Engineer: The target is the hydrogenase maturation factor HypA from Actinomycetes, with this sequence: MHELSLCRAIAGVVQPHAEGRRVDVVHVRVGALRQVVPESLEFCWSMVRDHVDMPTAQLDLELVPAEVHCAACGRRSEITSRWSVCCPHCRSGDVEVMCGDEFLVTSVDIT

The starting design is a 63-residue minibinder: QEHFIREATASAIIGGARITVVIREYPSGSLRVDFEEPINLTPDEMAQLRRAIRRAYREFAAQ

In silico complex, binder last:
């Protein structure tokens, strides 16, 4: 399960920051191109946190839209599909993803 | 959003990027540890991150 393996990776990043304290909230930024279903990720997190000594830690997700810059026409556009990562205006494939491909742990709240 | 009462930072170059770890303590006694770290770091990158975290906590404890 894609979301389960992502939750294990999140736990791996968080554990060094905890320093043996209680993790209350894990803040995660997820780009739209990662095609994560928030409800599925949160469900998988509830399973993983019991096995990694974070039984009360909650996931706080920030979803980021995907945008590209087209080298052919110079436009910056929002895209909604990883199948067609191209300029929506001129249909060129010569684009750079400016945002929306990230999966980051941004911060943790600890008591 | 309340004011923090203590703050410590440390930075490292991880995977060619500068990563800054910021630890803030709030009047409630809770901490917020800020960083922007991709998941799936290599073992070497994770070791560098762990050292930066330890530096930040040492600075935090010294206040």
């Amino acid at each position: 399960m894609h979301e389960l393996s992502l939750c294990r990776a999140i736990a791996g990043v968080v554990q060094p920051h905890a320093e043996g304290r209680r993790v209350d909230v894990v803040h995660v930024r997820v780009g739209a191109l990662r095609q994560v279903v928030p409800e599925s990720l949160e469900f998988c997190w509830s399973m993983v946190r019991d096995h990694v000594d974070m039984p009360t830690a909650q996931l706080d997700l920030e979803l980021v839209p995907a945008e590209v810059h087209c080298a052919a026409c110079g436009r910056r556009s929002e895209i909604t599909s990883r199948w067609s990562v191209c300029c929506p205006h001129c249909r060129s494939g010569d684009v750079e993803v400016m945002c929306g491909d990230e999966f980051l742990v941004t911060s943790v709240d600890i008591t | 959003q309340e004011h923090f009462i203590r703050e410590a930072t440390a930075s490292a170059i991880i995977g060619g990027a500068r990563i800054t770890v910021v630890i803030r303590e709030y009047p409630s006694g809770s901490l917020r540890v800020d960083f922007e770290e991709p998941i799936n770091l290599t073992p070497d990158e994770m070791a560098q991150l762990r050292r930066a975290i330890r530096r930040a906590y040492r600075e935090f404890a010294a206040q």

How does it sit on the target?

Analyst: All structures and binding changes here are computed from modelled interfaces, not measured. The binder's third strand and following loop pair with a target strand, making backbone hydrogen bonds to target Val105, Thr106, Val108 and Ile110. Binder Arg32 and Glu36 form salt bridges with target Asp109 and Arg29, respectively. Binder Ile39 nestles among target Ala9, Ile10, Val13 and Phe103, while the binder's helix lies along target Val13, Pro16, His17 and Glu19.

Engineer: What does Gly16Asp/Val33Thr/Ile39Ser do to the binder?

Analyst: It is expected to hurt badly, so the start remains the baseline. Binder Gly16 has no stable contact, but Val33 rests against target His17 and Val108, and Ile39 occupies its nonpolar patch. The variant cannot be placed reliably, so its contacts are unknown. Making those hydrophobic side chains polar is a plausible cause, though no single swap can be blamed.

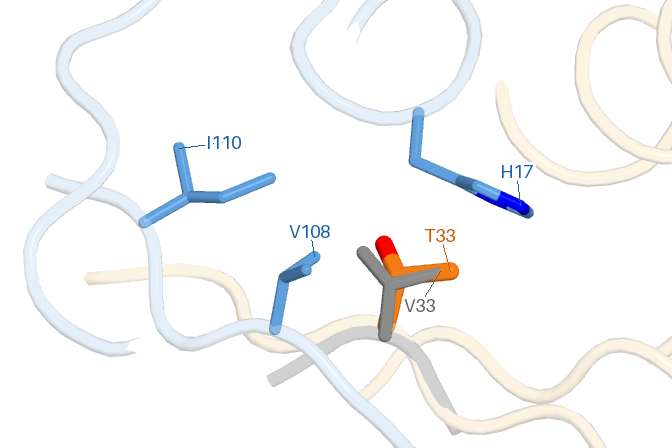
Val33Thr, with the variant laid onto the earlier pose, shows the old side chain in gray, the new in orange, and target His17, Val108 and Ile110 in blue. Each close-up shows one of several predicted models, with close polar atoms joined by dashes; a bond that most other predictions lack is treated as absent in the text.

Engineer: What about Glu37Val, in the loop after the third strand?

Analyst: The predicted effect is strongly positive, and this becomes the baseline. Valine keeps the backbone bond to target Val105 but loses glutamate's contact with target Val13. Binder Glu36 gains a backbone bond to target Thr106, while some packing on target Pro16 and His17 disappears. Perhaps a beta-branched residue favors the extended backbone needed for pairing; the contacts alone do not explain so large a gain.

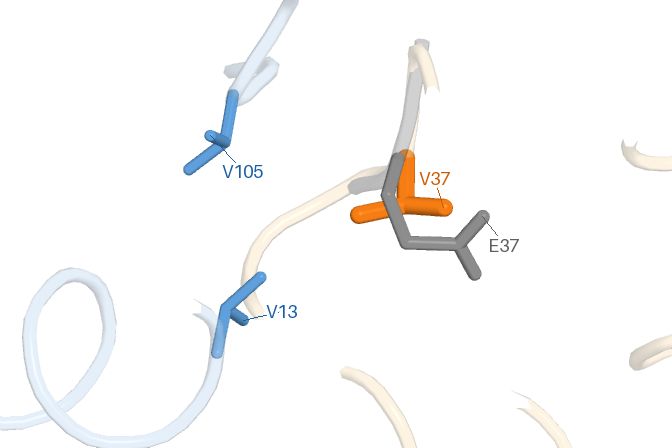
Glu37Val is shown with target Val13 and Val105.

Engineer: How does Ile39Leu fare, farther along that loop?

Analyst: It is predicted to be strongly deleterious. In the baseline, binder Ile39 touches target Leu6, Ala9, Ile10 and Phe103, and bonds to the Phe103 backbone. Leucine loses both the Leu6 contact and that hydrogen bond. The two side chains are similarly greasy and equal in size, which suggests that the position of the branch matters here.

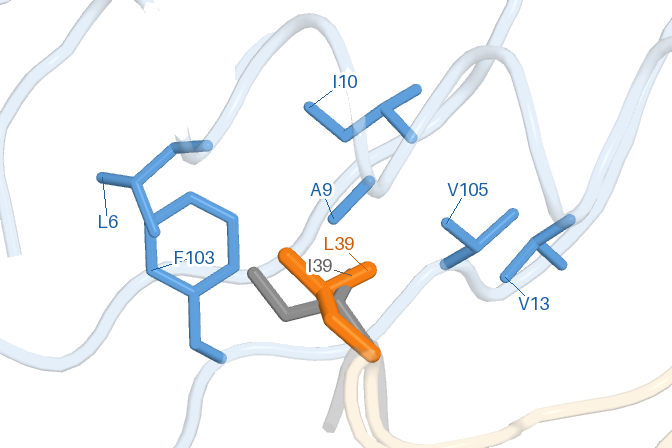
Ile39Leu appears among target Leu6, Ala9, Ile10, Val13, Phe103 and Val105.

Engineer: And the round with Val33Leu/Glu36Arg/Val37Leu?

Analyst: The predicted effect is large and negative. Binder Leu33 adds contact with target Ile110, and Leu37 with target Val13. However, binder Arg36 loses the salt bridge to target Arg29 and the backbone bond to target Thr106. Placing a positive charge near another may be costly, but the leucines could contribute too.

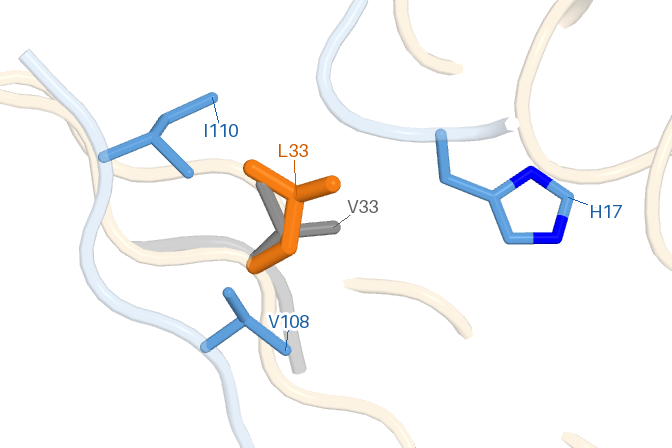
Val33Leu is drawn beside target His17, Val108 and Ile110.

Engineer: What happens with Ile39Trp?

Analyst: That swap is expected to hurt a great deal. Tryptophan retains contact with target Leu6 and Phe103, including the backbone bond, but gives up target Ala9 and Ile10. Its broad, flat ring probably cannot settle against the target helix as isoleucine does.

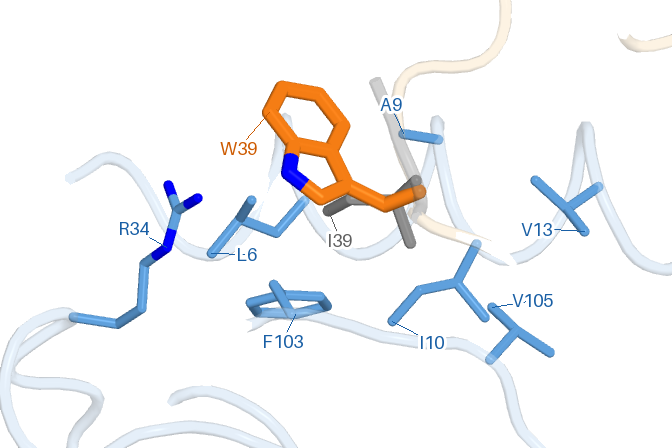
Ile39Trp is shown with target Leu6, Ala9, Ile10, Val13, Arg34, Phe103 and Val105.

Engineer: How about Phe35Trp/Glu36Met/Leu49Phe?

Analyst: Together they are predicted to be strongly deleterious. On the binder strand, Trp35 keeps phenylalanine's contacts, reaches target His17 and bonds to the backbone of target Val105. On the binder helix, Phe49 presses on target Val13, which leucine only grazes. Binder Met36 touches target Leu104 but forfeits the links to target Arg29 and Thr106. Those losses, or crowding by the larger rings, may outweigh the added packing.

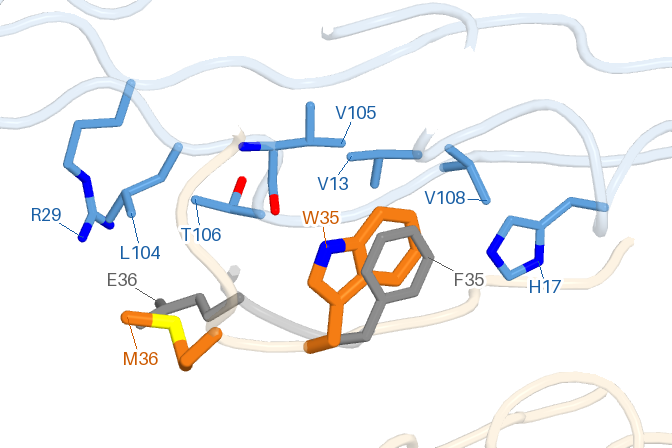
Phe35Trp/Glu36Met appears with target Val13, His17, Arg29, Leu104, Val105, Thr106 and Val108.

Engineer: What comes of Val33Ile/Asp34Tyr/Ala61Arg?

Analyst: This set is expected to help, and all three swaps enter the baseline. Binder Ile33 keeps valine's backbone bond to target Val108 and adds packing there. Binder Tyr34 lies against target Ser107, as aspartate does. Near the end of the binder helix, Arg61 just reaches target Glu19, where alanine has no lasting contact. Better filling and charge attraction are both plausible, but this round cannot separate them.

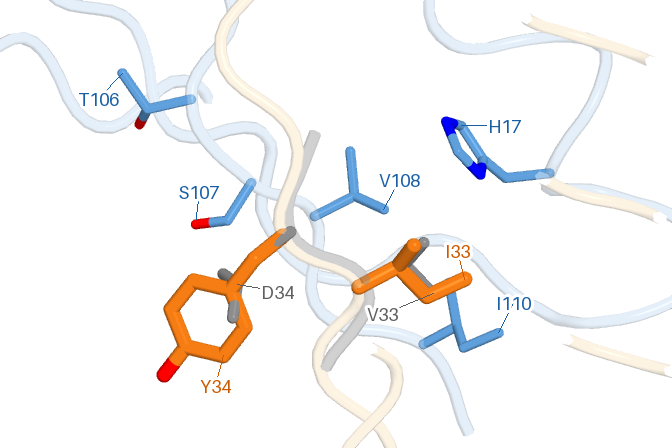
Val33Ile/Asp34Tyr is drawn with target His17, Thr106, Ser107, Val108 and Ile110.

Engineer: What does Glu36His do?

Analyst: It is predicted to be neutral, so glutamate stays. Histidine gives up the salt bridge to target Arg29, still touches target Thr106, and gains backbone bonds to target Val105 and Thr106. These may offset the loss, which suggests that the bridge is replaceable.

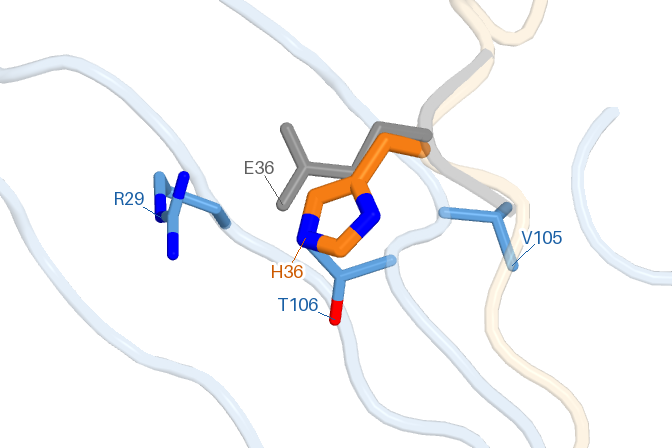
Glu36His is shown beside target Arg29, Val105 and Thr106.

Engineer: And Ile33Val/Glu36Val/Pro38Ala?

Analyst: The predicted effect is negative. Binder Val33 keeps its backbone bond but no longer packs against target Val108. Binder Val36 trades the bridge to target Arg29 for contact with target Leu104. Where binder Pro38 rests on that same leucine, alanine only brushes it, along with target Val13 and Phe103. A looser fit at several sites may add up.

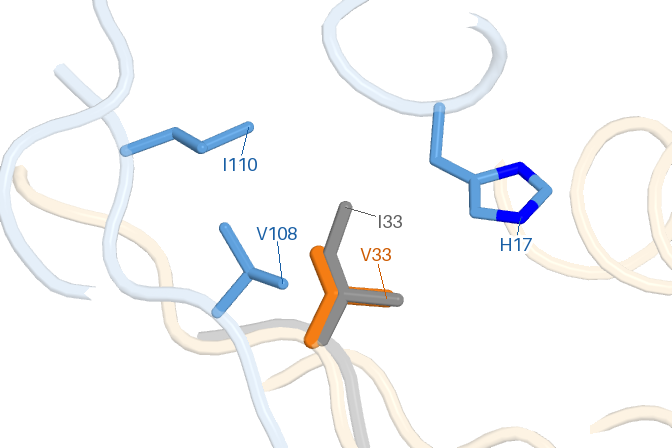
Ile33Val appears with target His17, Val108 and Ile110.

Engineer: How does Ile39Asp turn out?

Analyst: It is expected to hurt. Aspartate finds a salt bridge with target Arg34 and still touches target Phe103, but loses the backbone bond there and the packing on target Ala9 and Ile10. The new charge pair apparently does not repay the loss of a fitted hydrophobic side chain.

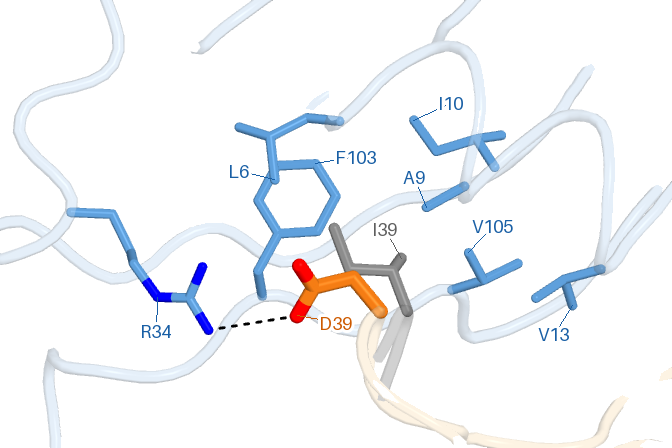
Ile39Asp is drawn among target Leu6, Ala9, Ile10, Val13, Arg34, Phe103 and Val105.

Engineer: What about Leu31Ile/Tyr57Thr/Arg61Pro?

Analyst: The combination is predicted to be deleterious. Binder Ile31 reproduces leucine's packing and backbone bond with target Ile110. On the binder helix, Tyr57 leans on target Glu19 and Arg61 grazes it, whereas neither replacement holds any contact. Binder Ile33 also loses its packing on target Val108. The helix swaps seem the likelier cause, especially as proline tends to disrupt helices, but neither is isolated.

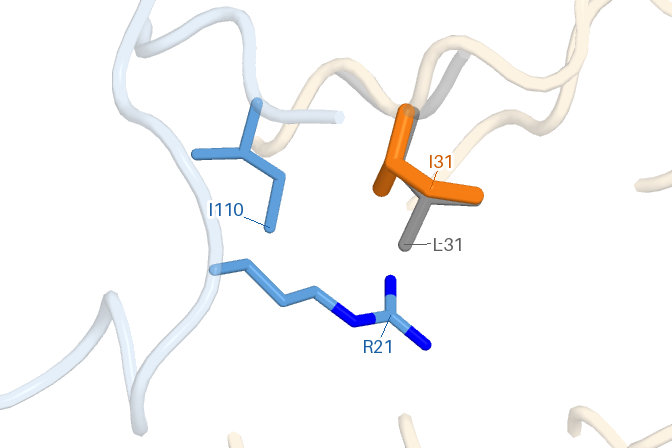
Leu31Ile is shown with target Arg21 and Ile110.

Engineer: What is the effect of Tyr57Trp?

Analyst: The predicted effect is neutral, and the baseline keeps tyrosine. Tryptophan maintains contact with target Glu19 and extends to target Arg21 and Ile110, while binder Ile33 also picks up that isoleucine. The contacts do not reveal why the extra coverage brings no advantage.

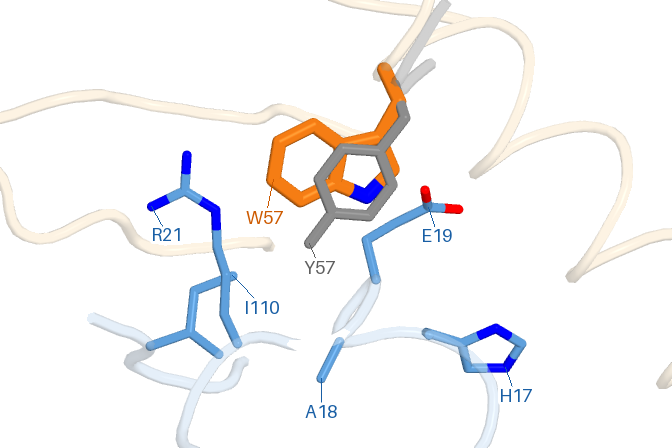
Tyr57Trp appears beside target His17, Ala18, Glu19, Arg21 and Ile110.

Engineer: And Ile33Tyr, on the pairing strand?

Analyst: This one is expected to hurt. Tyrosine keeps the backbone bond to target Val108 but stops packing there, instead touching target Ile110 and hydrogen bonding to target Arg21. Meanwhile binder Leu31 loses its packing on target Ile110, and binder Tyr57 leaves target Glu19. The long ring may be displacing its neighbors.

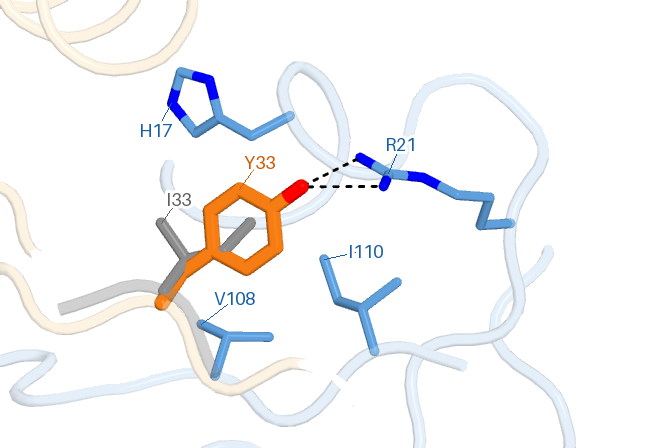
Ile33Tyr is drawn with target His17, Arg21, Val108 and Ile110.

Engineer: How does Arg32Lys compare with the baseline?

Analyst: It is predicted to be neutral and is not carried forward. Lysine preserves the salt bridge to target Asp109 and the contact with target Ser107, though it loses target His27. Either positive side chain seems able to serve opposite that aspartate.

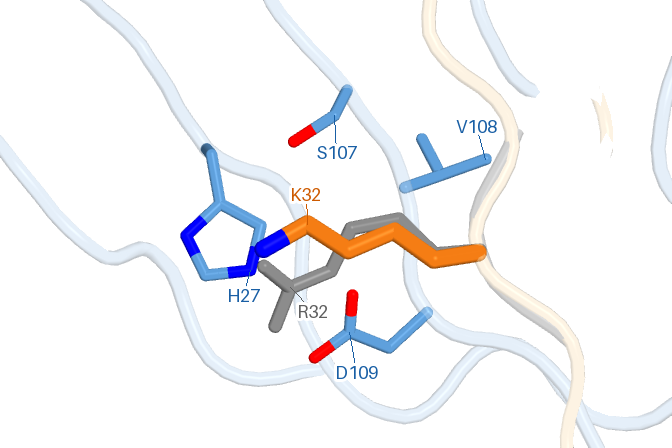
Arg32Lys is shown with target His27, Ser107, Val108 and Asp109.

Engineer: What happens in the round with Ser30Gln/Pro38Trp/Ile39Leu?

Analyst: The predicted effect is strongly negative. Binder Ser30 only skims the target's end, whereas glutamine bonds to target Asp24 and touches target Asp109. Binder Trp38 spreads beyond proline's contact with target Leu104 to cover target Asp101, Glu102 and Phe103. Yet binder Leu39 again loses the backbone bond to target Phe103. Since that swap alone is expected to hurt badly on an earlier baseline, it is the leading suspect.

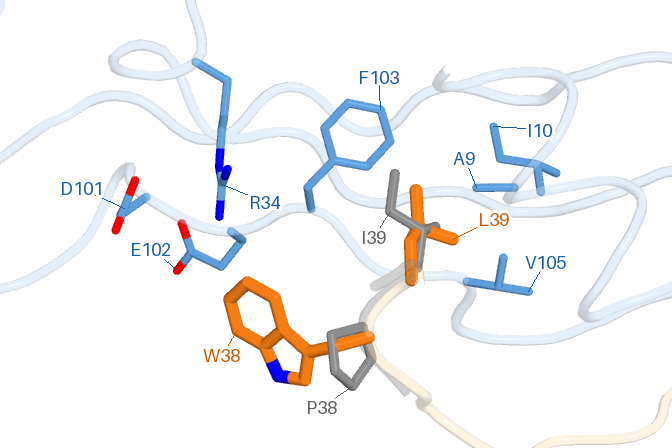
Pro38Trp/Ile39Leu appears with target Ala9, Ile10, Arg34, Asp101, Glu102, Phe103 and Val105.

Engineer: How about Ser30Thr/Leu31Asp/Met46Gln?

Analyst: These are expected neither to help nor to hurt, so the baseline stands. Binder Thr30 gains contact with target Asp109. Binder Asp31 keeps the backbone bond to target Ile110 but exchanges packing there for a salt bridge with target Arg21. Like methionine, binder Gln46 touches target Val13, and it adds bonds to the backbone of target Gly12 and Val13. Binder Tyr57 loses target Glu19, so polar gains may be balancing packing losses.

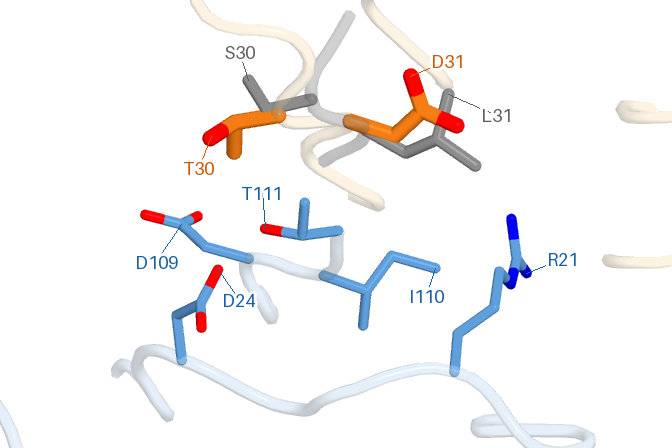
Ser30Thr/Leu31Asp is drawn with target Arg21, Asp24, Asp109, Ile110 and Thr111.

Engineer: What does Ser11Thr/Tyr34Asp/Tyr57Trp do?

Analyst: It is predicted to be neutral, and none of it is kept. Binder position 11, on the first strand, has no stable target contact either way. Binder Asp34 only grazes target Thr106 and Ser107, where tyrosine rests on the serine. Binder Trp57 again adds target Arg21 and Ile110, and here bonds to the backbone of target His17. The effects may each be small, or may cancel.

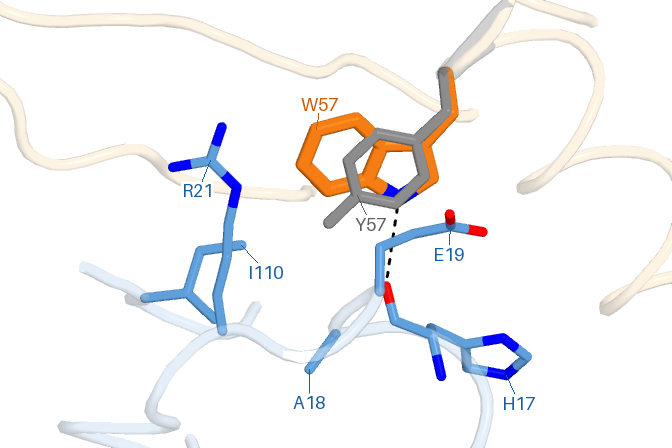
Tyr57Trp is shown among target His17, Ala18, Glu19, Arg21 and Ile110.

Engineer: And Phe35Ala, on the third strand?

Analyst: It is predicted to be beneficial and joins the baseline. Alanine keeps the backbone bond to target Thr106 but sheds the ring's contacts with target Val13, Val105 and Val108. Binder Ile53 gains target Pro16, while binder Ile33 loses its packing on target Val108. The contacts do not readily explain the gain, though removing bulk may let the binder helix settle more comfortably.

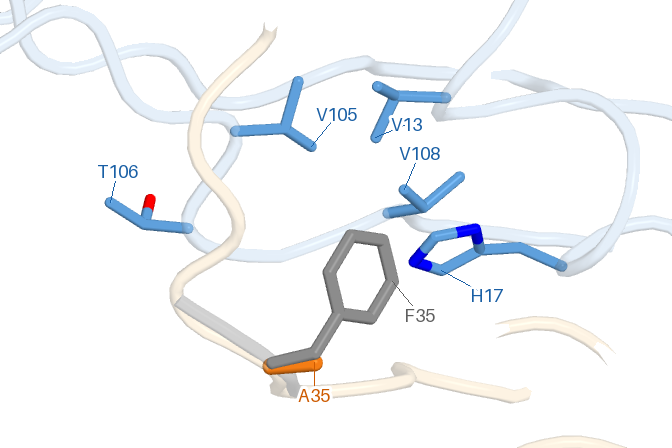
Phe35Ala appears with target Val13, His17, Val105, Thr106 and Val108.

Engineer: Which design comes out best overall?

Analyst: The one carrying Val33Ile/Asp34Tyr/Phe35Ala/Glu37Val/Ala61Arg, whose predicted binding is far better than the start's. Its sequence is: QEHFIREATASAIIGGARITVVIREYPSGSLRIYAEVPINLTPDEMAQLRRAIRRAYREFRAQ

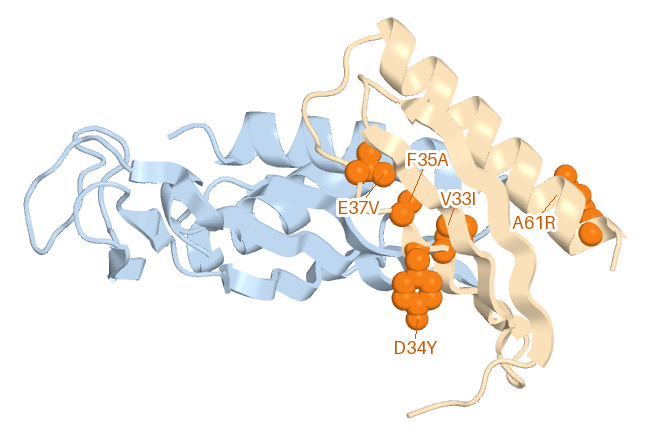
The whole final complex shows the target in pale blue and the binder in pale orange, with side chains that differ from the start as orange spheres.

Engineer: So what does this target want from a binder?

Analyst: The predictions favor a backbone paired along the target strand. In the confidently modelled final complex, binder positions 31, 33, 35, 37 and 39 bond to target Ile110, Val108, Thr106, Val105 and Phe103, respectively. Among the binder side chains tried, they favor isoleucine at 39, against target Ala9, Ile10 and Phe103, valine over glutamate at 37, and alanine over phenylalanine at 35. Isoleucine at 33 beats tyrosine, though its edge over valine appears only alongside other swaps.

Around that core, binder position 32 takes arginine or lysine opposite target Asp109, and 36 takes glutamate or histidine. On the binder helix, Met46, Arg50 and Ile53 cover the target helix, while tyrosine or tryptophan at 57 meets target Glu19, which also pairs with binder Arg61 in the final model.

The predictions argue against leucine, tryptophan or aspartate at binder position 39 and against bulky rings at 33 and 35. With less certainty, they disfavor arginine at 36 and stripping the helix of its contacts with target Glu19. Overall, they favor compact side chains that preserve the strand pairing over larger ones that simply touch more of the target.